# Redesigning a Minibinder against a Bacterial Histone-Family DNA-Binding Protein

The target was a histone family DNA-binding protein from Bacteria.

Target sequence: MTKTELVSYVAQQADITKAKAEKCVNAVFSALAESLKKKERTTIPGFGTFTVSTRKARTGRNPKTGQEIKIPARTTAVWRPSKELKKLG

Starting binder, the first reference: SSDEVDFSDPEEVSKILNGILKIVDKSQDEKLKAAAGILAALTTKIVVKKGGEKAKKAALEQAKKYLKKAKKKGNKILKIAAKAMIEIVES

This is the structural model for those sequences.
């Protein structure tokens, strides 16, 4: 399931535009990302815990031009499901 | 702009949370239900952080409404989502 699919379902069920539903979904995950950048775990009762995974900055080459480039550090939220959710499968 | 969500507006909070929780209530796709449940809980966290007492009350009312539906239908993911929202508001 993609973000676009989730946005479409929210728009349909809440009777709002896709643009507004997308703003809602983006605001939610941006707020989560900002919280996790502080290395704080975000726990959602019964669903699990969101943590931070960080890839270090590095130097690489653009495969199309051969020029040296800086690849910035990346931070990704990682969801670890609760036992309750795993049992529902 | 007009596309921005006002998490301090109780009517907007009620409308959005009701729509998200309807996905959890009515879908047969377990992955979609889980994603929507997480979205409802995270939206509630924003409402608690940025909203006022009226918006928090609106989120709590939606959570209690759907908790009753979840218990009646035996919808486990909806029950988890509704309980998470209540805990978030009351924390």

The structures, contacts and binding changes described here are all a computer model's predictions; none was measured in an experiment.

## I23P and A35R

The first mutant carried two substitutions in the binder: I23P in helix 1 and A35R in helix 2. It was expected to be a much weaker binder than the starting design, which remained the reference. In the reference, Ile23 lay against the target's Tyr9, Val10 and Gln13, while the small Ala35 sat on the target's Met1. The mutant gave no reliable docked arrangement, so its new contacts could not be read. Proline lacks the backbone N-H that helices normally use, and arginine brings bulk and charge to a spot where alanine met a nonpolar side chain; either may have contributed, but the pair cannot be separated.

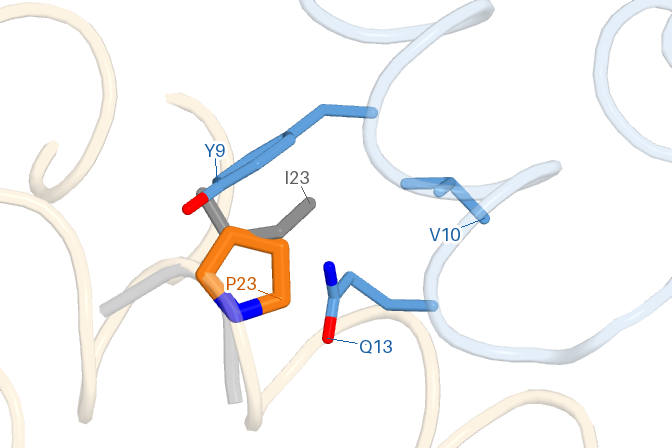
Close-up of I23P, with the old binder side chain in gray, the new one in orange, and the target's Tyr9, Val10 and Gln13 in blue. In every panel, a dashed line is a polar contact in that particular model; the description keeps to bonds found in a majority of the models.

## A41P and E87K

Next came A41P in helix 2 and E87K in helix 4. This mutant scored above the starting design, a plain predicted gain, and both substitutions were carried forward in the new reference. Ala41 had only grazed the target's Ile44, whereas Pro41 rested firmly against it. At position 87, lysine kept the contact with the target's Pro45 that glutamate had made. Elsewhere, the binder's Asp3 gained contact with Ala19 and its Ile46 with Ala27, but Ile38 lost Phe50 and Trp79, and Ile77 lost Phe47. The larger nonpolar surface of proline probably suited Ile44, although proline is usually a poor fit within a helix. The separate contribution of E87K remained unknown.

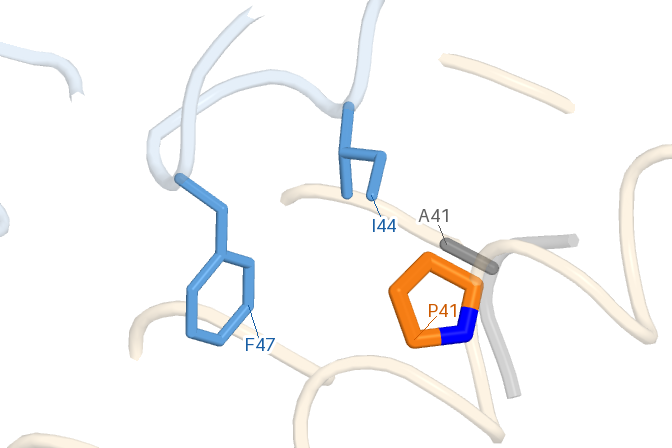
Close-up of A41P beside the target's Ile44 and Phe47.

## D3W and L39I

The third mutant combined D3W, in the binder's N-terminal loop, with L39I in helix 2. It underperformed the reference in silico by a wide margin, and neither substitution was kept. Asp3 had touched the target's Ala19, and Leu39 had filled a nonpolar site formed by Leu6 and Val28. No trustworthy pose emerged for the mutant, leaving the fate of those contacts open. D3W removed a negative charge from a region of the target containing Lys20 and Lys23, which may have hurt. L39I kept the nonpolar character and changed only the shape, but its share of the loss could not be isolated.

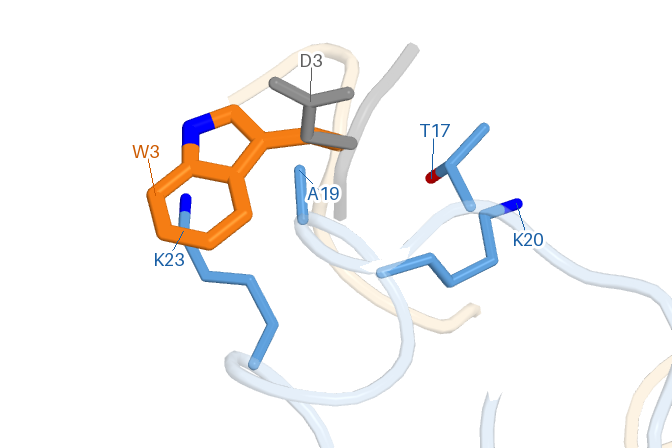
Close-up of D3W, laid onto the earlier design's pose, near the target's Thr17, Ala19, Lys20 and Lys23.

## L32Y and K76W

Here L32Y in helix 2 was paired with K76W in helix 4. Predicted binding was greatly reduced, and the reference stood. Leu32 had contacted the target's Met1 and Tyr9, while Lys76 had lain along Leu88 near the target's C-terminus. The model could not place the mutant with confidence. Tyrosine would have put a bulkier ring and a polar hydroxyl where a compact nonpolar side chain had been, a plausible source of trouble. K76W also replaced a flexible, charged chain with a large aromatic one, so the loss belongs to the pair.

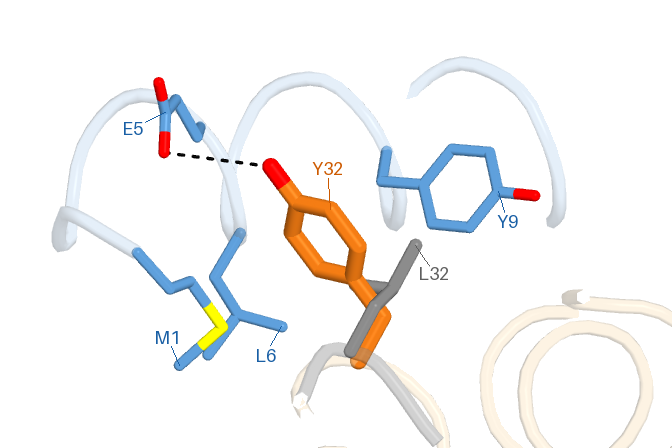
Close-up of L32Y beside the target's Met1, Glu5, Leu6 and Tyr9.

## E12D and K15Y

Both substitutions in this mutant fell in helix 1: E12D and K15Y. The result was a large predicted loss, and the reference was unchanged. Glu12 had formed a salt bridge with the target's Lys20. Lys15 had contacted Ala14, Asp15 and Ile16, and its side chain had hydrogen-bonded to the backbone of Asp15. The mutant's interface was not resolved reliably. E12D kept the negative charge on a shorter side chain, whereas K15Y removed a positive charge beside the acidic Asp15. The latter looks like the harsher change, but that is an inference from chemistry, not a separated result.

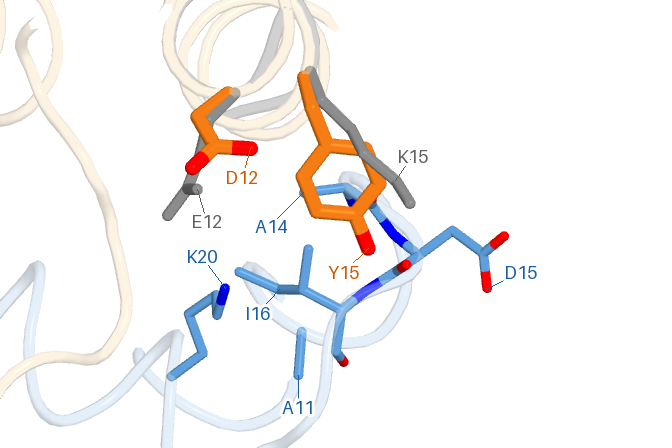
Close-up of K15Y and E12D, laid onto the earlier design's pose, near the target's Ala11, Ala14, Asp15, Ile16 and Lys20.

## E12Y and A84I

Position 12 was changed again, this time to tyrosine, together with A84I in helix 4. The mutant scored far below the reference and was set aside. In the reference, Glu12 paired with the target's Lys20, and Ala84 rested on Pro45. As no dependable pose was obtained, neither replacement contact could be judged. Tyrosine could not supply the negative charge that had faced Lys20, a likely cost. Isoleucine was a much bulkier neighbor for Pro45 than alanine, and it may have added to the loss.

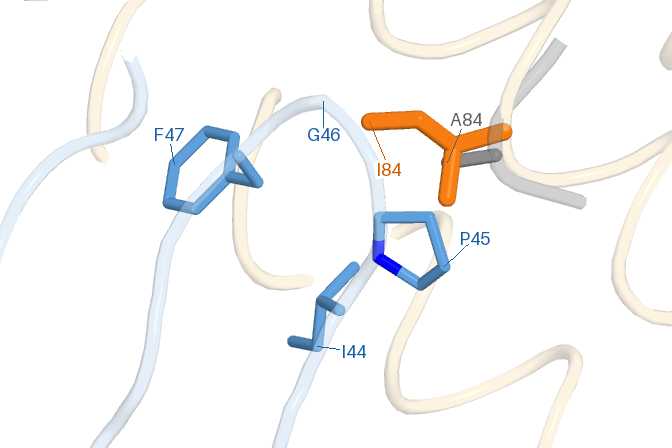
Close-up of A84I beside the target's Ile44, Pro45, Gly46 and Phe47.

## K15H and G19Q

Another helix 1 pair followed: K15H and G19Q. It was expected to be a far weaker binder, and the reference again stayed in place. Lys15 had held the target's 14–16 stretch, including its hydrogen bond to the backbone of Asp15; Gly19 had only brushed Gln13 and Ala14. The mutant's placement was too uncertain to show what replaced them. Histidine is shorter than lysine and often uncharged, so it may have been a poor substitute beside Asp15. G19Q put a sizeable polar side chain where there had been none, and its effect could not be told apart.

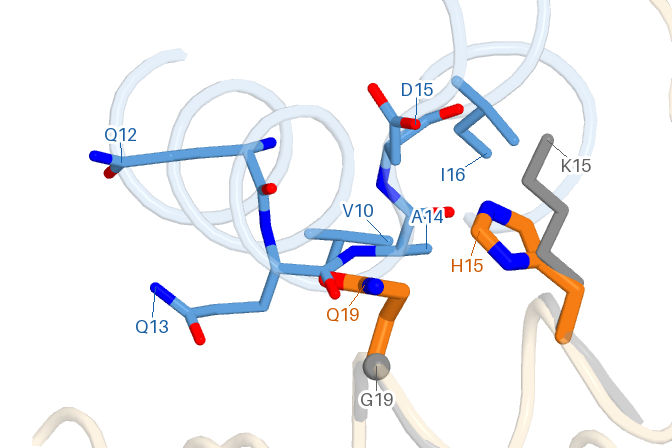
Close-up of K15H and G19Q, laid onto the earlier design's pose, near the target's Val10, Gln12, Gln13, Ala14, Asp15 and Ile16.

## L32M and G37Q

This mutant joined two helix 2 substitutions, L32M and G37Q. Its predicted binding was plainly reduced, though the model did produce a usable pose. The reference was retained. Met32 kept Leu32's contacts with the target's Met1 and Tyr9 and added Glu5 and Leu6. Gln37, like Gly37, merely skimmed Phe47. Elsewhere, Glu12 and Lys22 gained contacts with Lys20 and Gln13, respectively, while Lys15 lost Ala14, Ile20 lost Val10 and Lys45 lost Thr42. Those scattered losses may have outweighed the gains, but the contacts did not show which substitution caused them.

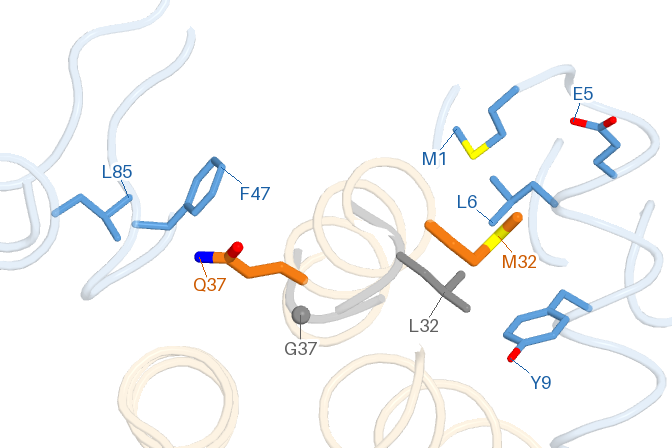
Close-up of L32M and G37Q near the target's Met1, Glu5, Leu6, Tyr9, Phe47 and Leu85.

## I20W and G37N

I20W in helix 1 was tested with G37N in helix 2. The pair underperformed the reference severely and was not kept. Ile20 had contacted the target's Val10, and Gly37 had made only slight contact with Phe47. No firm pose was available for comparison. Tryptophan is far larger than isoleucine and may have been too big for the space beside Val10. Asparagine, for its part, added polarity near aromatic Phe47, so the cause remained shared.

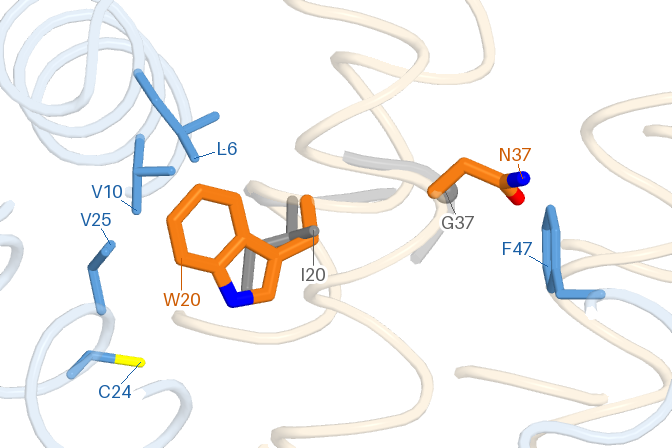
Close-up of I20W and G37N, laid onto the earlier design's pose, near the target's Leu6, Val10, Cys24, Val25 and Phe47.

## E4R

A single substitution, E4R, was made in the N-terminal loop. It brought a large predicted loss, leaving the reference as it was. Glu4 had made only a light contact with the target's Lys20 in the reference, although it had formed a salt bridge with Lys23 in the starting design. The mutant had no well-defined pose. Because this change stood alone, the loss can be assigned to it: arginine reversed the charge near target lysines, where repulsion would be expected.

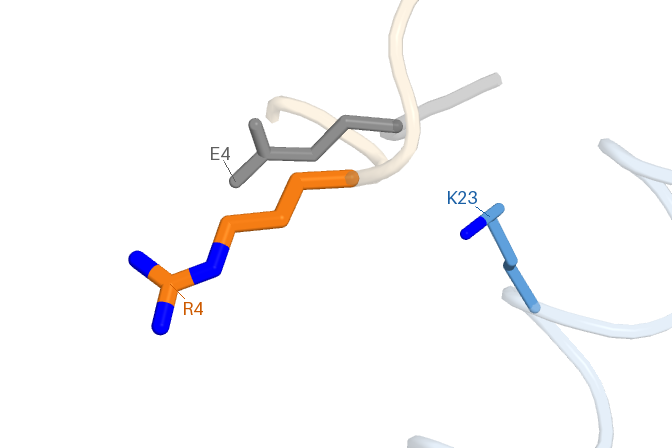
Close-up of E4R beside the target's Lys23.

## L32M

L32M was then tried without a partner. Its predicted binding was essentially unchanged, and Leu32 stayed in the reference. Met32 again touched the target's Met1, Glu5, Leu6 and Tyr9, compared with only Met1 and Tyr9 for leucine. The extra contacts brought no clear predicted benefit, perhaps because one flexible nonpolar side chain had simply replaced another. The comparison also suggested that L32M alone did not account for the earlier loss with G37Q, pointing to G37Q or to the combination.

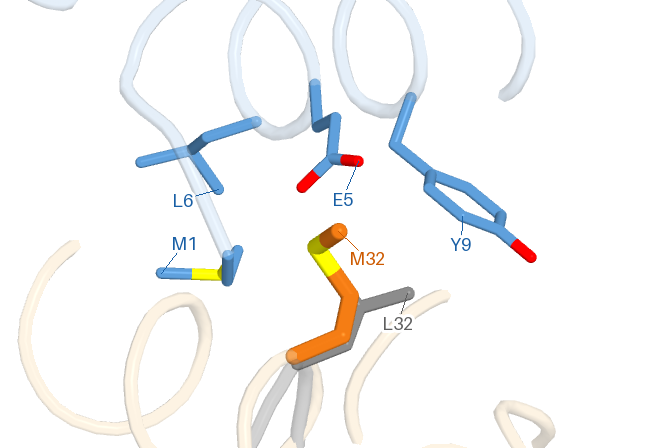
Close-up of L32M beside the target's Met1, Glu5, Leu6 and Tyr9.

## E12I

In this mutant, E12I replaced the acidic residue in helix 1 with a nonpolar one. It scored plainly below the reference, which was kept. The salt bridge between Glu12 and the target's Lys20 disappeared, and Ile12 made no lasting contact with the target. The binder's Phe7 and Ile16 both gained contact with Cys24, but this did not offset the loss. With no second substitution involved, the result supports a useful role for negative charge opposite Lys20.

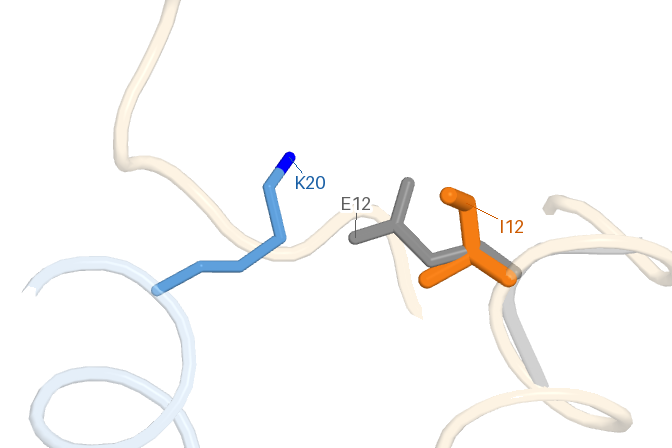
Close-up of E12I beside the target's Lys20.

## L42Y and I77F

L42Y in helix 2 and I77F in helix 4 both introduced aromatic rings. The mutant was predicted to bind far more weakly, and the reference did not change. Leu42 had been set against the target's Val28 and Ile44, while Ile77 had made marginal contact with Phe47 and Leu88. The modelled complex was too uncertain to reveal new contacts. Tyrosine's added size and hydroxyl may have suited the nonpolar Val28–Ile44 site poorly, but I77F could also have contributed.

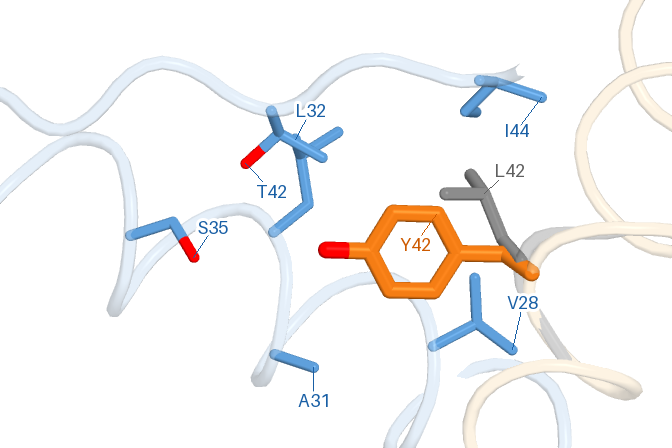
Close-up of L42Y near the target's Val28, Ala31, Leu32, Ser35, Thr42 and Ile44.

## E4D and A35N

The next pair was E4D in the N-terminal loop and A35N in helix 2. Predicted binding was plainly reduced, so both were dropped. Asp4 lightly touched the target's Lys20 and Lys23, where Glu4 had reached only Lys20. Asn35 kept the alanine's contacts with Met1 and Leu6. These contacts do not explain the loss. One possibility is that polar asparagine was less at ease than alanine beside two nonpolar residues.

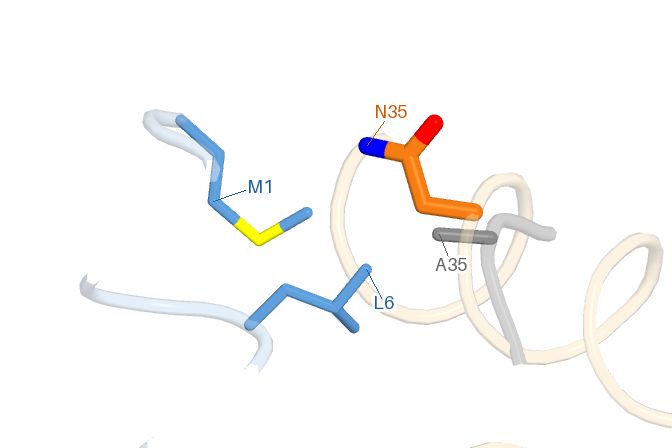
Close-up of A35N beside the target's Met1 and Leu6.

## A34I and A84S

A34I in helix 2 was combined with A84S in helix 4. The mutant outperformed the reference in silico by a plain margin, and both substitutions were carried forward. Neither Ala34 nor Ile34 made a lasting contact with the target in this comparison. Ser84 kept alanine's contact with Pro45, and its side chain added a hydrogen bond to that residue's backbone. This small polar group offers a reasonable explanation for the gain, though A34I may have helped in ways the contacts did not show.

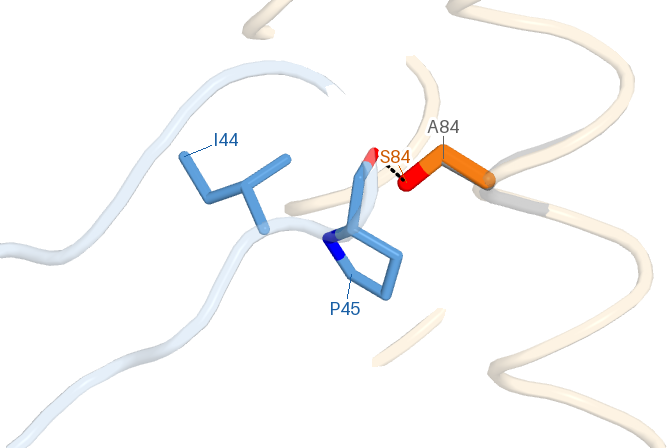
Close-up of A84S beside the target's Ile44 and Pro45.

## I38M

The last mutant carried I38M alone, in the middle of helix 2. It scored plainly above the reference and replaced it. Ile38 had been left with only the target's Phe47, whereas Met38 reached Ile44, Phe47, Phe50 and Trp79. Methionine's long, flexible, nonpolar side chain probably suited this largely aromatic surface, and the gain belongs to this substitution alone.

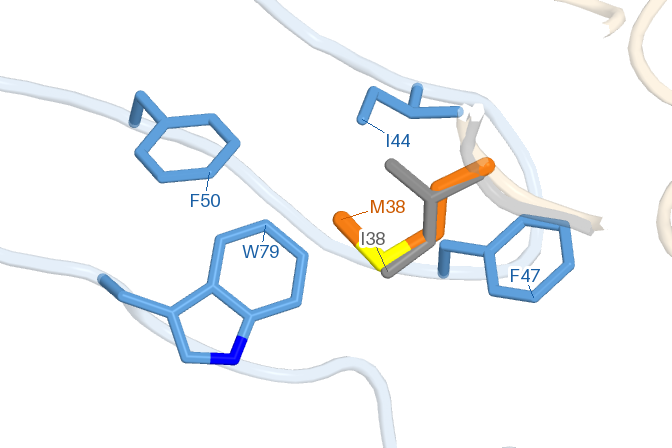
Close-up of I38M beside the target's Ile44, Phe47, Phe50 and Trp79.

## The final design

The best design overall was this last mutant, which combined A34I, I38M, A41P, A84S and E87K. It was predicted to be a far stronger binder than the starting design, with a confidently modelled interface.

Final binder: SSDEVDFSDPEEVSKILNGILKIVDKSQDEKLKIAAGMLAPLTTKIVVKKGGEKAKKAALEQAKKYLKKAKKKGNKILKIAAKSMIKIVES

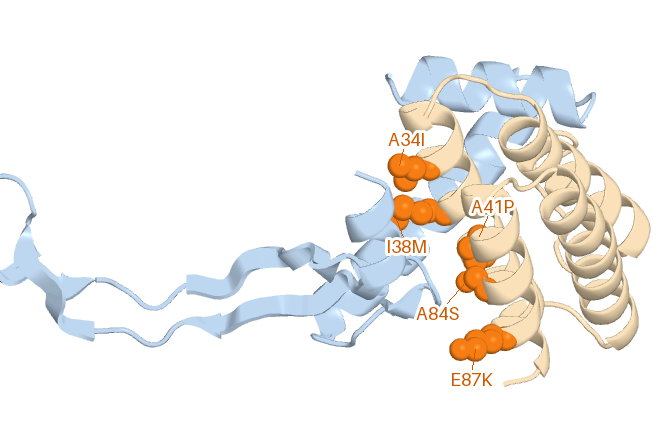
The whole final complex, with the target in pale blue, the binder in pale orange, and the side chains that differ from the start shown as orange spheres.

## What this target wants from a binder

The predictions favor a nonpolar helix 2. Leu39 and Leu42 lie against the target's Val28, with Leu42 also meeting Ile44, and Met38 spans Ile44, Phe47, Phe50 and Trp79. Position 38 gave the clearest gain, from a long, flexible nonpolar side chain. Leucine and methionine served about equally well at position 32, while tyrosine there failed only as part of a pair. Pro41 is worth keeping, though its benefit was never separated from that of Lys87.

The target's Lys20 and Lys23 call for acidic partners. Glu12 is supported by the single change to isoleucine, and Glu4 by the single change to arginine. Lys15 appears well matched to the Asp15 region; tyrosine and histidine both accompanied large losses, but always beside another substitution.

Near Pro45, a small side chain at position 84 seems best. Serine added a hydrogen bond and was part of a gain, whereas isoleucine was part of a loss. More tentatively, the predictions favor leaving Ala35 small and nonpolar and Gly37 unchanged, and avoiding proline at position 23 and tryptophan at position 20. All four of those cautions rest on paired substitutions.